# Minibinder interactions with a YdhG-like domain

The target is a YdhG-like domain-containing protein from the Bacteroidota/Chlorobiota group, and the sequence used may represent a single domain of it.

Target sequence: MPNIKVSSVDEYISIFSPDIKKLLKTLRKVIIDTAPDAEEVIGYNMPAYKYYGIFVYFAAHKNHIGFYPGSALVIEVFRKELAGYQTSKGTIQLPLDKLLPISLIKKIVRFRVKFNLDKHKSKLKKKRPN

The site spans several strands and their adjoining loops. The strands present target M46, Y57, H64, Y68, T87, K89, T91 and Q93, while the loops supply N3, Y44, H61 and G90. The binder is a helical protein of 71 residues that meets this surface mainly through helices 2 and 3.

Starting design: SRDKRLIKKLDKLVEEYKDDEDLEHLEMAVMIMAYSFQSGYDENLMNIIFSAYSEMDPELQEAFLKVIKEQ

All structures here are computed, and every effect on binding is a prediction drawn from them rather than a measurement. Each trial mutates the running best, initially the starting design, and is compared with it.

## Contacts with target Y44 and T87

Trial 1 introduces H25I in helix 2, where the binder's histidine rests against target Y44 and hydrogen bonds to it. The variant is predicted to be less able to bind the target and is set aside. The model cannot place it on the target with confidence, so its contacts are unknown. Isoleucine has neither a flat ring nor a polar group, and the loss of either could matter beside a tyrosine.

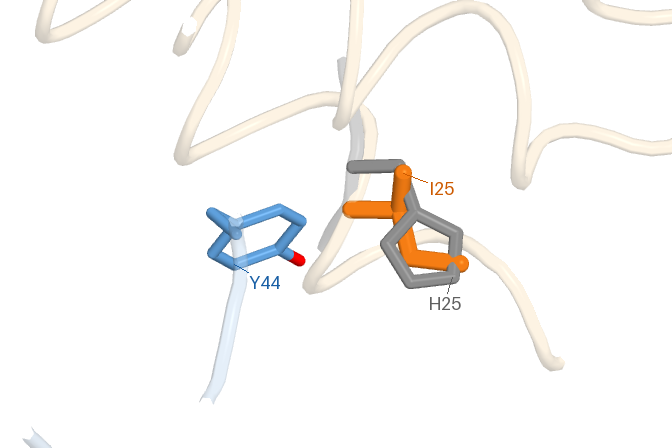
H25I beside target Y44, with the old side chain in gray, the new one in orange and target residues in blue. Dashes in these pictures mark polar contacts in a single prediction; only those that persist from model to model count as bonds in the text.

Trial 2 makes Q38H, replacing a helix 2 glutamine that hydrogen bonds to the backbone of target T87. Predicted affinity is essentially unaltered, and the mutation is not retained. H38 gives up that bond and lies against target S88, which may compensate.

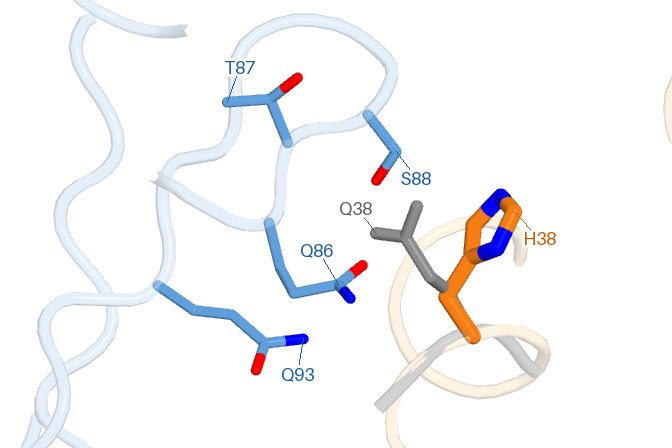
Q38H with target Q86, T87, S88 and Q93.

Trial 3 tests A52M in helix 3, where the alanine touches target Y44. Grafting it onto the running best leaves the modelled grip about the same, and alanine stays. M52 also contacts Y44, while binder M31 trades target Y68 and T91 for G70. A longer, flexible side chain evidently fits here without adding much.

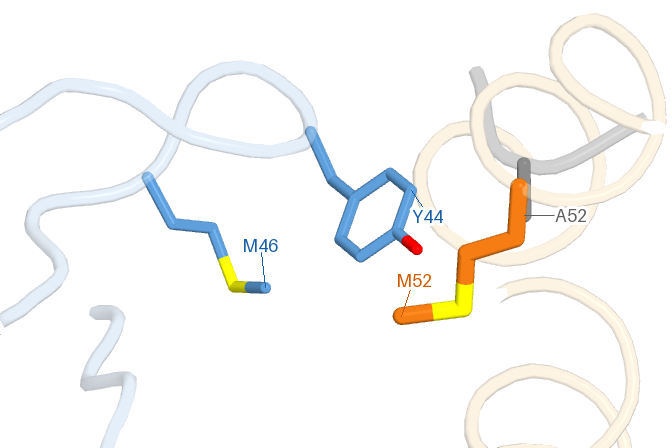
A52M with target Y44 and M46.

## The surface around target H61

Trial 4 introduces N44S in helix 3. The binder's asparagine only grazes target N3, A60 and H61. For this variant, predicted binding is higher, and it becomes the running best. S44 hydrogen bonds to target H61, and binder M28 gains contact with target M46. The short hydroxyl side chain probably engages the histidine more readily than the amide does, and may let the neighboring surfaces settle together.

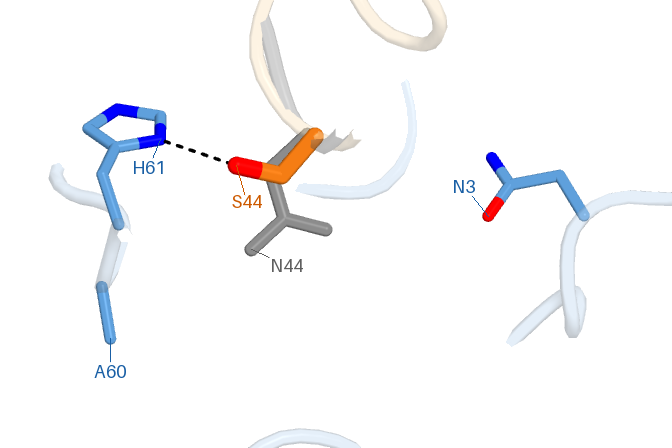
N44S with target N3, A60 and H61.

Trial 5 combines Y35A in helix 2 with L45H in helix 3. Binder Y35 lies against target H61, H64, Y68, T91 and Q93 and hydrogen bonds to H64, while L45 leans on H61. With both swapped in, the design is expected to be a much stronger binder, and both are carried forward alongside S44.

A35 touches only target T91, and binder A34 loses contact with target K89. H45 stays against H61 and adds a hydrogen bond that leucine cannot make. That bond may drive the gain, or removing the bulky tyrosine may let the helices seat better; neither mutation is tested alone. Either way, a residue with extensive contacts is not necessarily worth keeping.

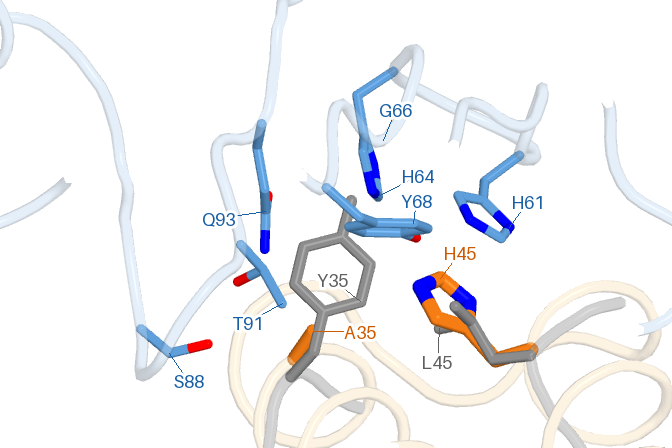
Y35A and L45H with target H61, H64, G66, Y68, S88, T91 and Q93.

## The rim near target Y44 and N3

Trial 6 makes S51T, at a helix 3 serine that sits against target Y44. The variant is predicted to bind about as tightly as the running best and is not adopted. T51 keeps the same contact, so its extra methyl group appears to add little.

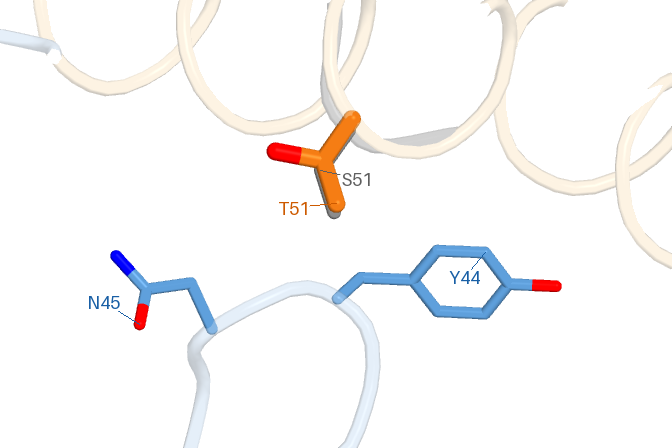
S51T with target Y44 and N45.

Trial 7 pairs S51T with E24P in helix 2. Binder S51 contacts target Y44, whereas E24 only brushes it. The pair is thought to leave the binder about as able to bind, and neither is kept. P24 and T51 meet Y44 much as their predecessors do. Elsewhere, binder V30 and A34 reach target K89 and Q38 hydrogen bonds to target S88, while N47 loses its bond to target N3. Proline is probably tolerated because it falls near the start of the helix, where it disrupts little backbone bonding.

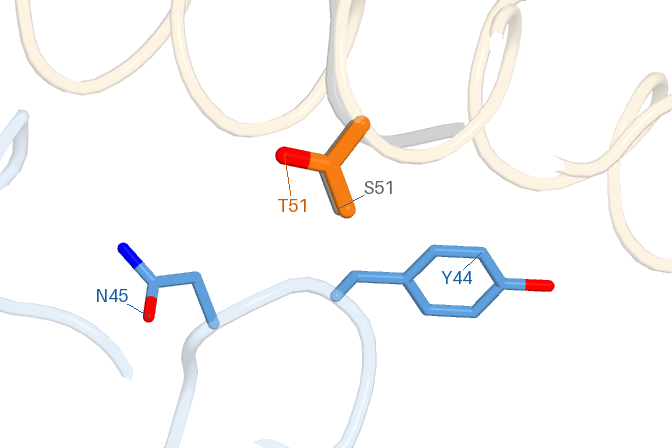
S51T with target Y44 and N45.

Trial 8 introduces F50Q and E55K in helix 3. Binder F50 has no persistent target contact, and E55 is at the fringe of target Y44. Computed affinity stays in the same class, so the running best stands. Q50 remains out of the interface, K55 settles against Y44, and binder V30 gains target K89. Lysine's long aliphatic stem can lie along an aromatic ring, but no net benefit emerges.

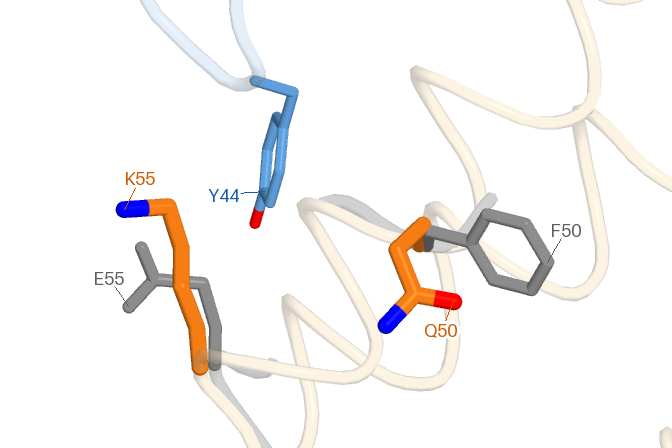
E55K and F50Q, with target Y44.

Trial 9 combines E55K, again replacing the glutamate that skims target Y44, with D22A at a binder loop position that makes no lasting contact. Adding the pair leaves the predicted grip unchanged, and both are dropped. K55 again meets Y44, and A22 stays clear of the target. The salt bridge from binder D11 to target K89 disappears, as does the packing of binder N47 against target N3, suggesting that neither is essential.

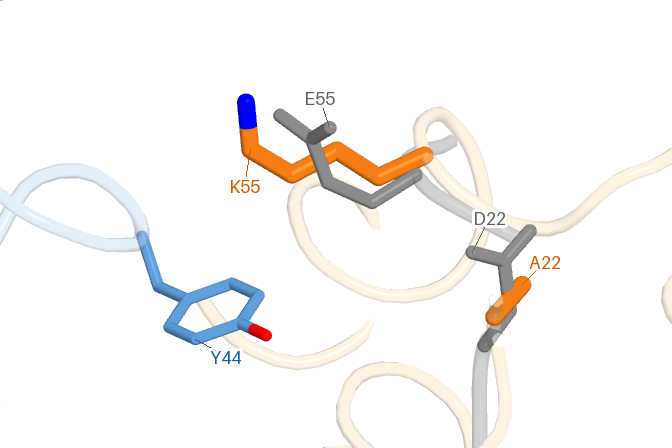
E55K and D22A, with target Y44.

Trial 10 makes M46L in the binder's helix 3, at a methionine with no stable target contact. Modelled binding holds steady, and the mutation is not taken up. L46 likewise stays off the target, as fits a conservative exchange outside the interface. The bond from binder N47 to target N3 is lost without evident cost.

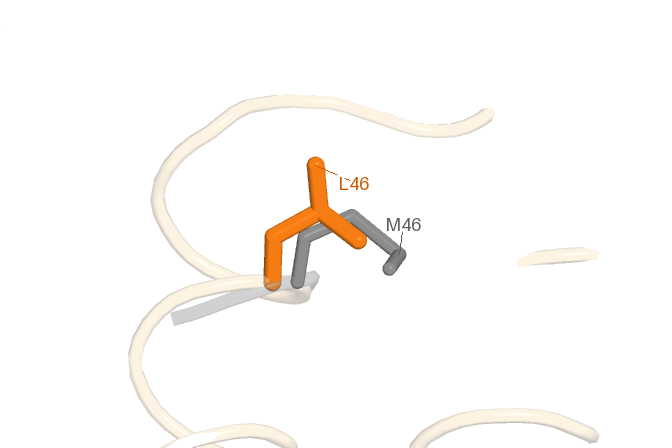
Binder M46L, with no target residue close enough to be drawn.

Trial 11 tests N47S and S51R in helix 3. Binder N47 touches and hydrogen bonds to target N3, and S51 adjoins target Y44. The resulting design is expected to bind just like the running best, which is retained. The shorter S47 hardly reaches N3, while R51 extends across target Y44 and N45. Binder I7, V30 and A34 also gain contact with target K89. These gains and losses may cancel, or each may simply be minor.

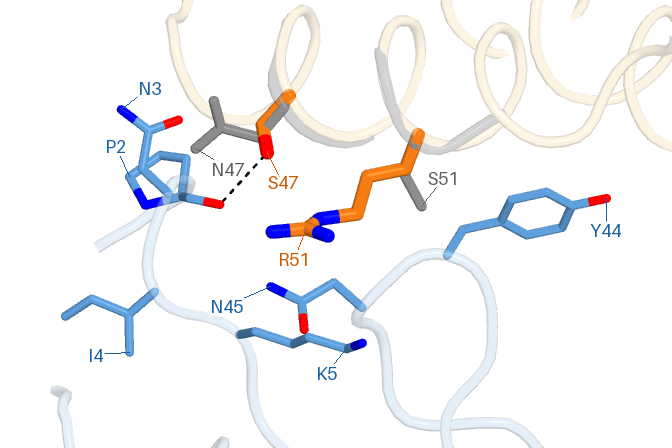
S51R and N47S with target P2, N3, I4, K5, Y44 and N45.

## Positions facing target H61 and T87

Trial 12 introduces Q38D and S44K. In the running best, binder Q38 rests on target Q86 and hydrogen bonds to the T87 backbone, and S44 hydrogen bonds to target H61. The variant is predicted to bind about as tightly and is not carried forward.

D38 hydrogen bonds to target S88 and, through its backbone, to Q86. K44 lies against H61 without serine's bond. Binder S39 gains a bond to target Q93, and V30 and A34 reach K89, while binder M28 loses target M46 and D42 loses its bond to the K62 backbone. The serine's bond thus appears replaceable, at least when other contacts form.

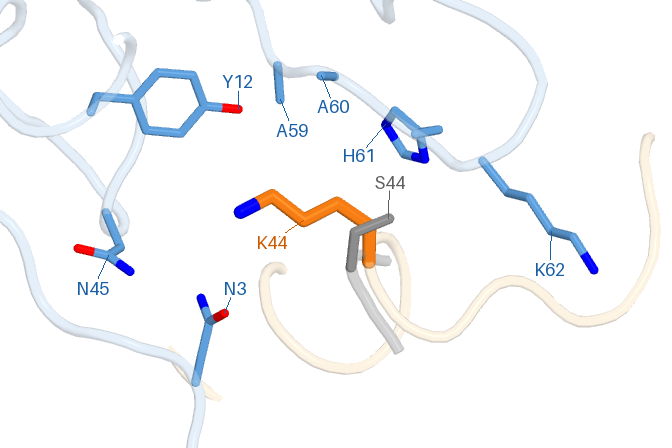
S44K with target N3, Y12, N45, A59, A60, H61 and K62.

Trial 13 combines H45D and A52Y in helix 3. Binder H45 both presses against target H61 and hydrogen bonds to it, and A52 contacts target Y44. The pair is thought to leave the binder far less able to bind, and it is discarded. No reliable bound arrangement emerges. Aspartate removes the ring beside H61 and may bury a charge, while tyrosine may crowd Y44 in a way that flexible methionine does not. Either or both could be responsible.

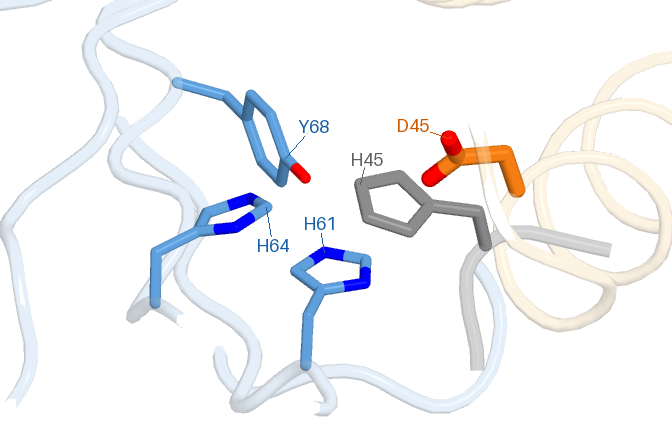
H45D with target H61, H64 and Y68.

## Outer helices and the target-facing side of helix 2

Trial 14 makes K4E in helix 1, at a lysine with no consistent target contact. Predicted affinity is about the same, and lysine is kept. E4 is also out of contact, which probably explains why the charge reversal is tolerated. Binder V30 and A34 gain target K89 while N47 leaves target N3, shifts that recur with unrelated mutations and seem to carry little weight.

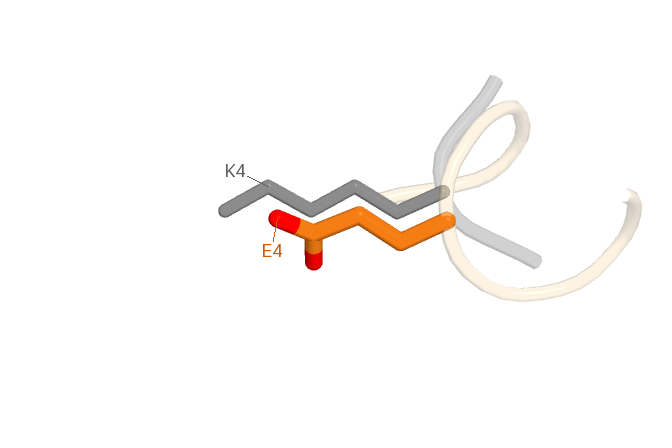
Binder K4E, with no target residue near enough to be drawn.

Trial 15 tests M28L and S39F in helix 2. Binder M28 nestles among target Y44, M46 and Y57, and S39 only lightly touches target H64 and Q93. Grafting the pair onto the running best loosens its modelled grip, and both are rejected.

L28 keeps Y44 and Y57 but loses M46. F39 spreads over target Q86, T87, S88, T91 and Q93, and binder M31 loses T91. Branched leucine may fit less well than methionine, or the phenyl ring may cover polar groups without satisfying them. The trial does not separate these explanations.

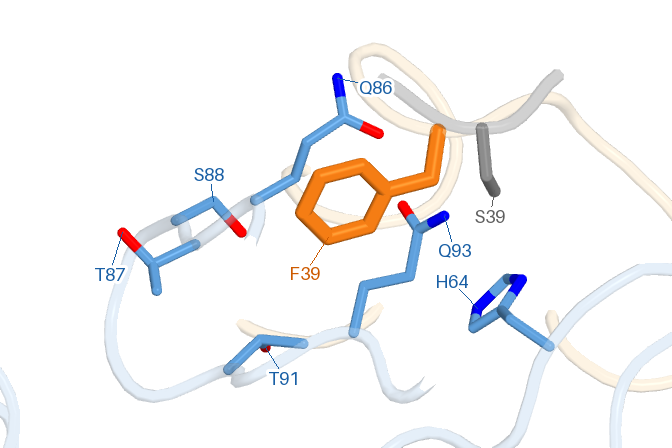
S39F with target H64, Q86, T87, S88, T91 and Q93.

Trial 16 introduces E62K in helix 4, where the binder's glutamate has no regular partner on the target. Computed binding is steady, and the running best is unchanged. The lysine finds no partner either, consistent with a position too remote for its charge to matter.

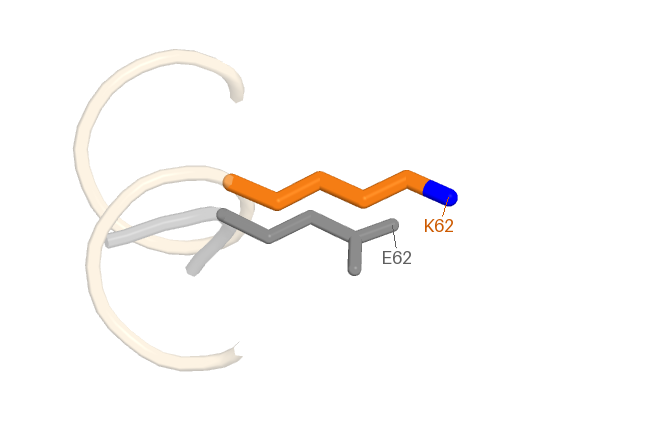
Binder E62K, with no target residue close enough to be drawn.

Trial 17 pairs M31H with A35N in helix 2. Binder M31 contacts target Y68, K89, G90 and T91, and A35 touches T91. With these swaps, the design is expected to bind much like the running best, and neither is adopted. H31 retains only K89 and G90, while N35 keeps T91 and hydrogen bonds to target H64 and Y68. The backbone of binder S39 bonds to target N63, and N47 loses its bond to N3. New polar contacts may offset the lost methionine packing.

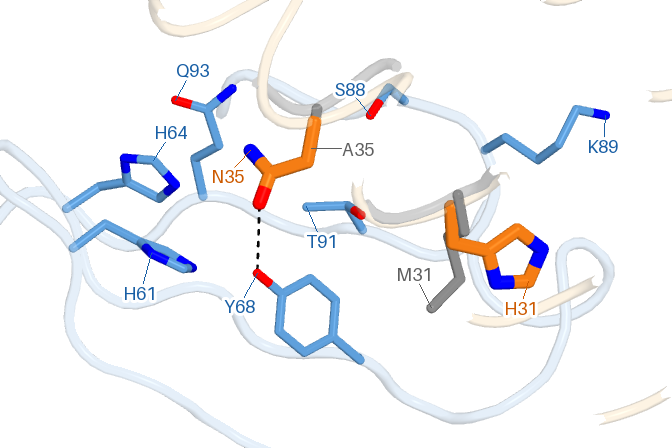
M31H and A35N with target H61, H64, Y68, S88, K89, T91 and Q93.

Trial 18 makes H25F, replacing the binder histidine that lies against target Y44 and hydrogen bonds to it. The variant is predicted to bind less tightly than the running best, so histidine stays. F25 still contacts Y44 but cannot form the bond, and the salt bridge from binder D11 to target K89 is also lost. Since isoleucine and phenylalanine both fare worse, histidine's polar ring probably supplies something that hydrophobic contact alone cannot.

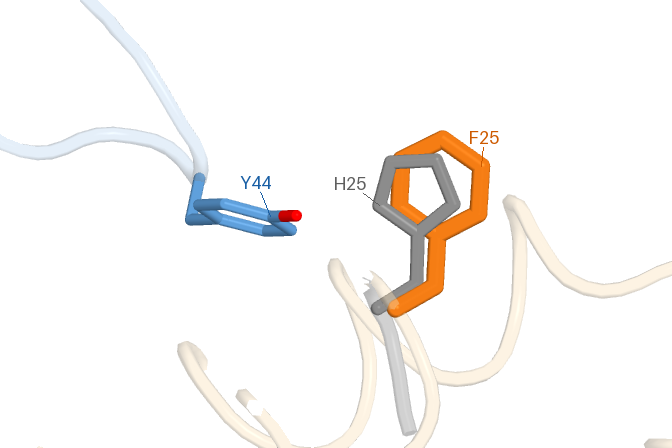
H25F beside target Y44.

## The assembled interface

The best design overall comes from trial 5 and carries Y35A, N44S and L45H. Its interface is modelled with confidence, and it is predicted to bind far better than the starting design.

Final design: SRDKRLIKKLDKLVEEYKDDEDLEHLEMAVMIMAASFQSGYDESHMNIIFSAYSEMDPELQEAFLKVIKEQ

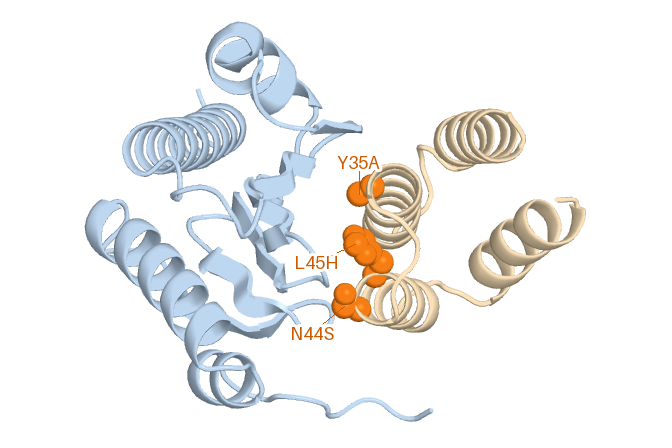
The final complex, with the target in pale blue, the binder in pale orange and side chains that differ from the start as orange spheres.

## What the target favors

The predictions favor polar partners for target Y44 and H61: histidine at binder position 25 for the tyrosine, and serine at 44 and histidine at 45 for the histidine. They favor a small residue at 35, although alanine's benefit is seen only together with H45, and asparagine is tolerated alongside H31.

Between these polar contacts, the best model uses hydrophobic side chains. Binder M28 meets target Y44, M46 and Y57, M31 and I32 cover Y68, and I48 meets M46. Positions 32 and 48 are untested, so their importance is inferred from structure alone. Binder positions 38, 47, 51 and 55 accept varied side chains without predicted gain, as do the tested positions away from the target.

The predictions argue against replacing H25 with a purely hydrophobic residue, and against the pairs H45D with A52Y and M28L with S39F. Each pair puts a large aromatic ring in place of a small residue, though the ring alone cannot be blamed. Overall, they favor well-matched hydrogen bonding and compact packing over added contact for its own sake.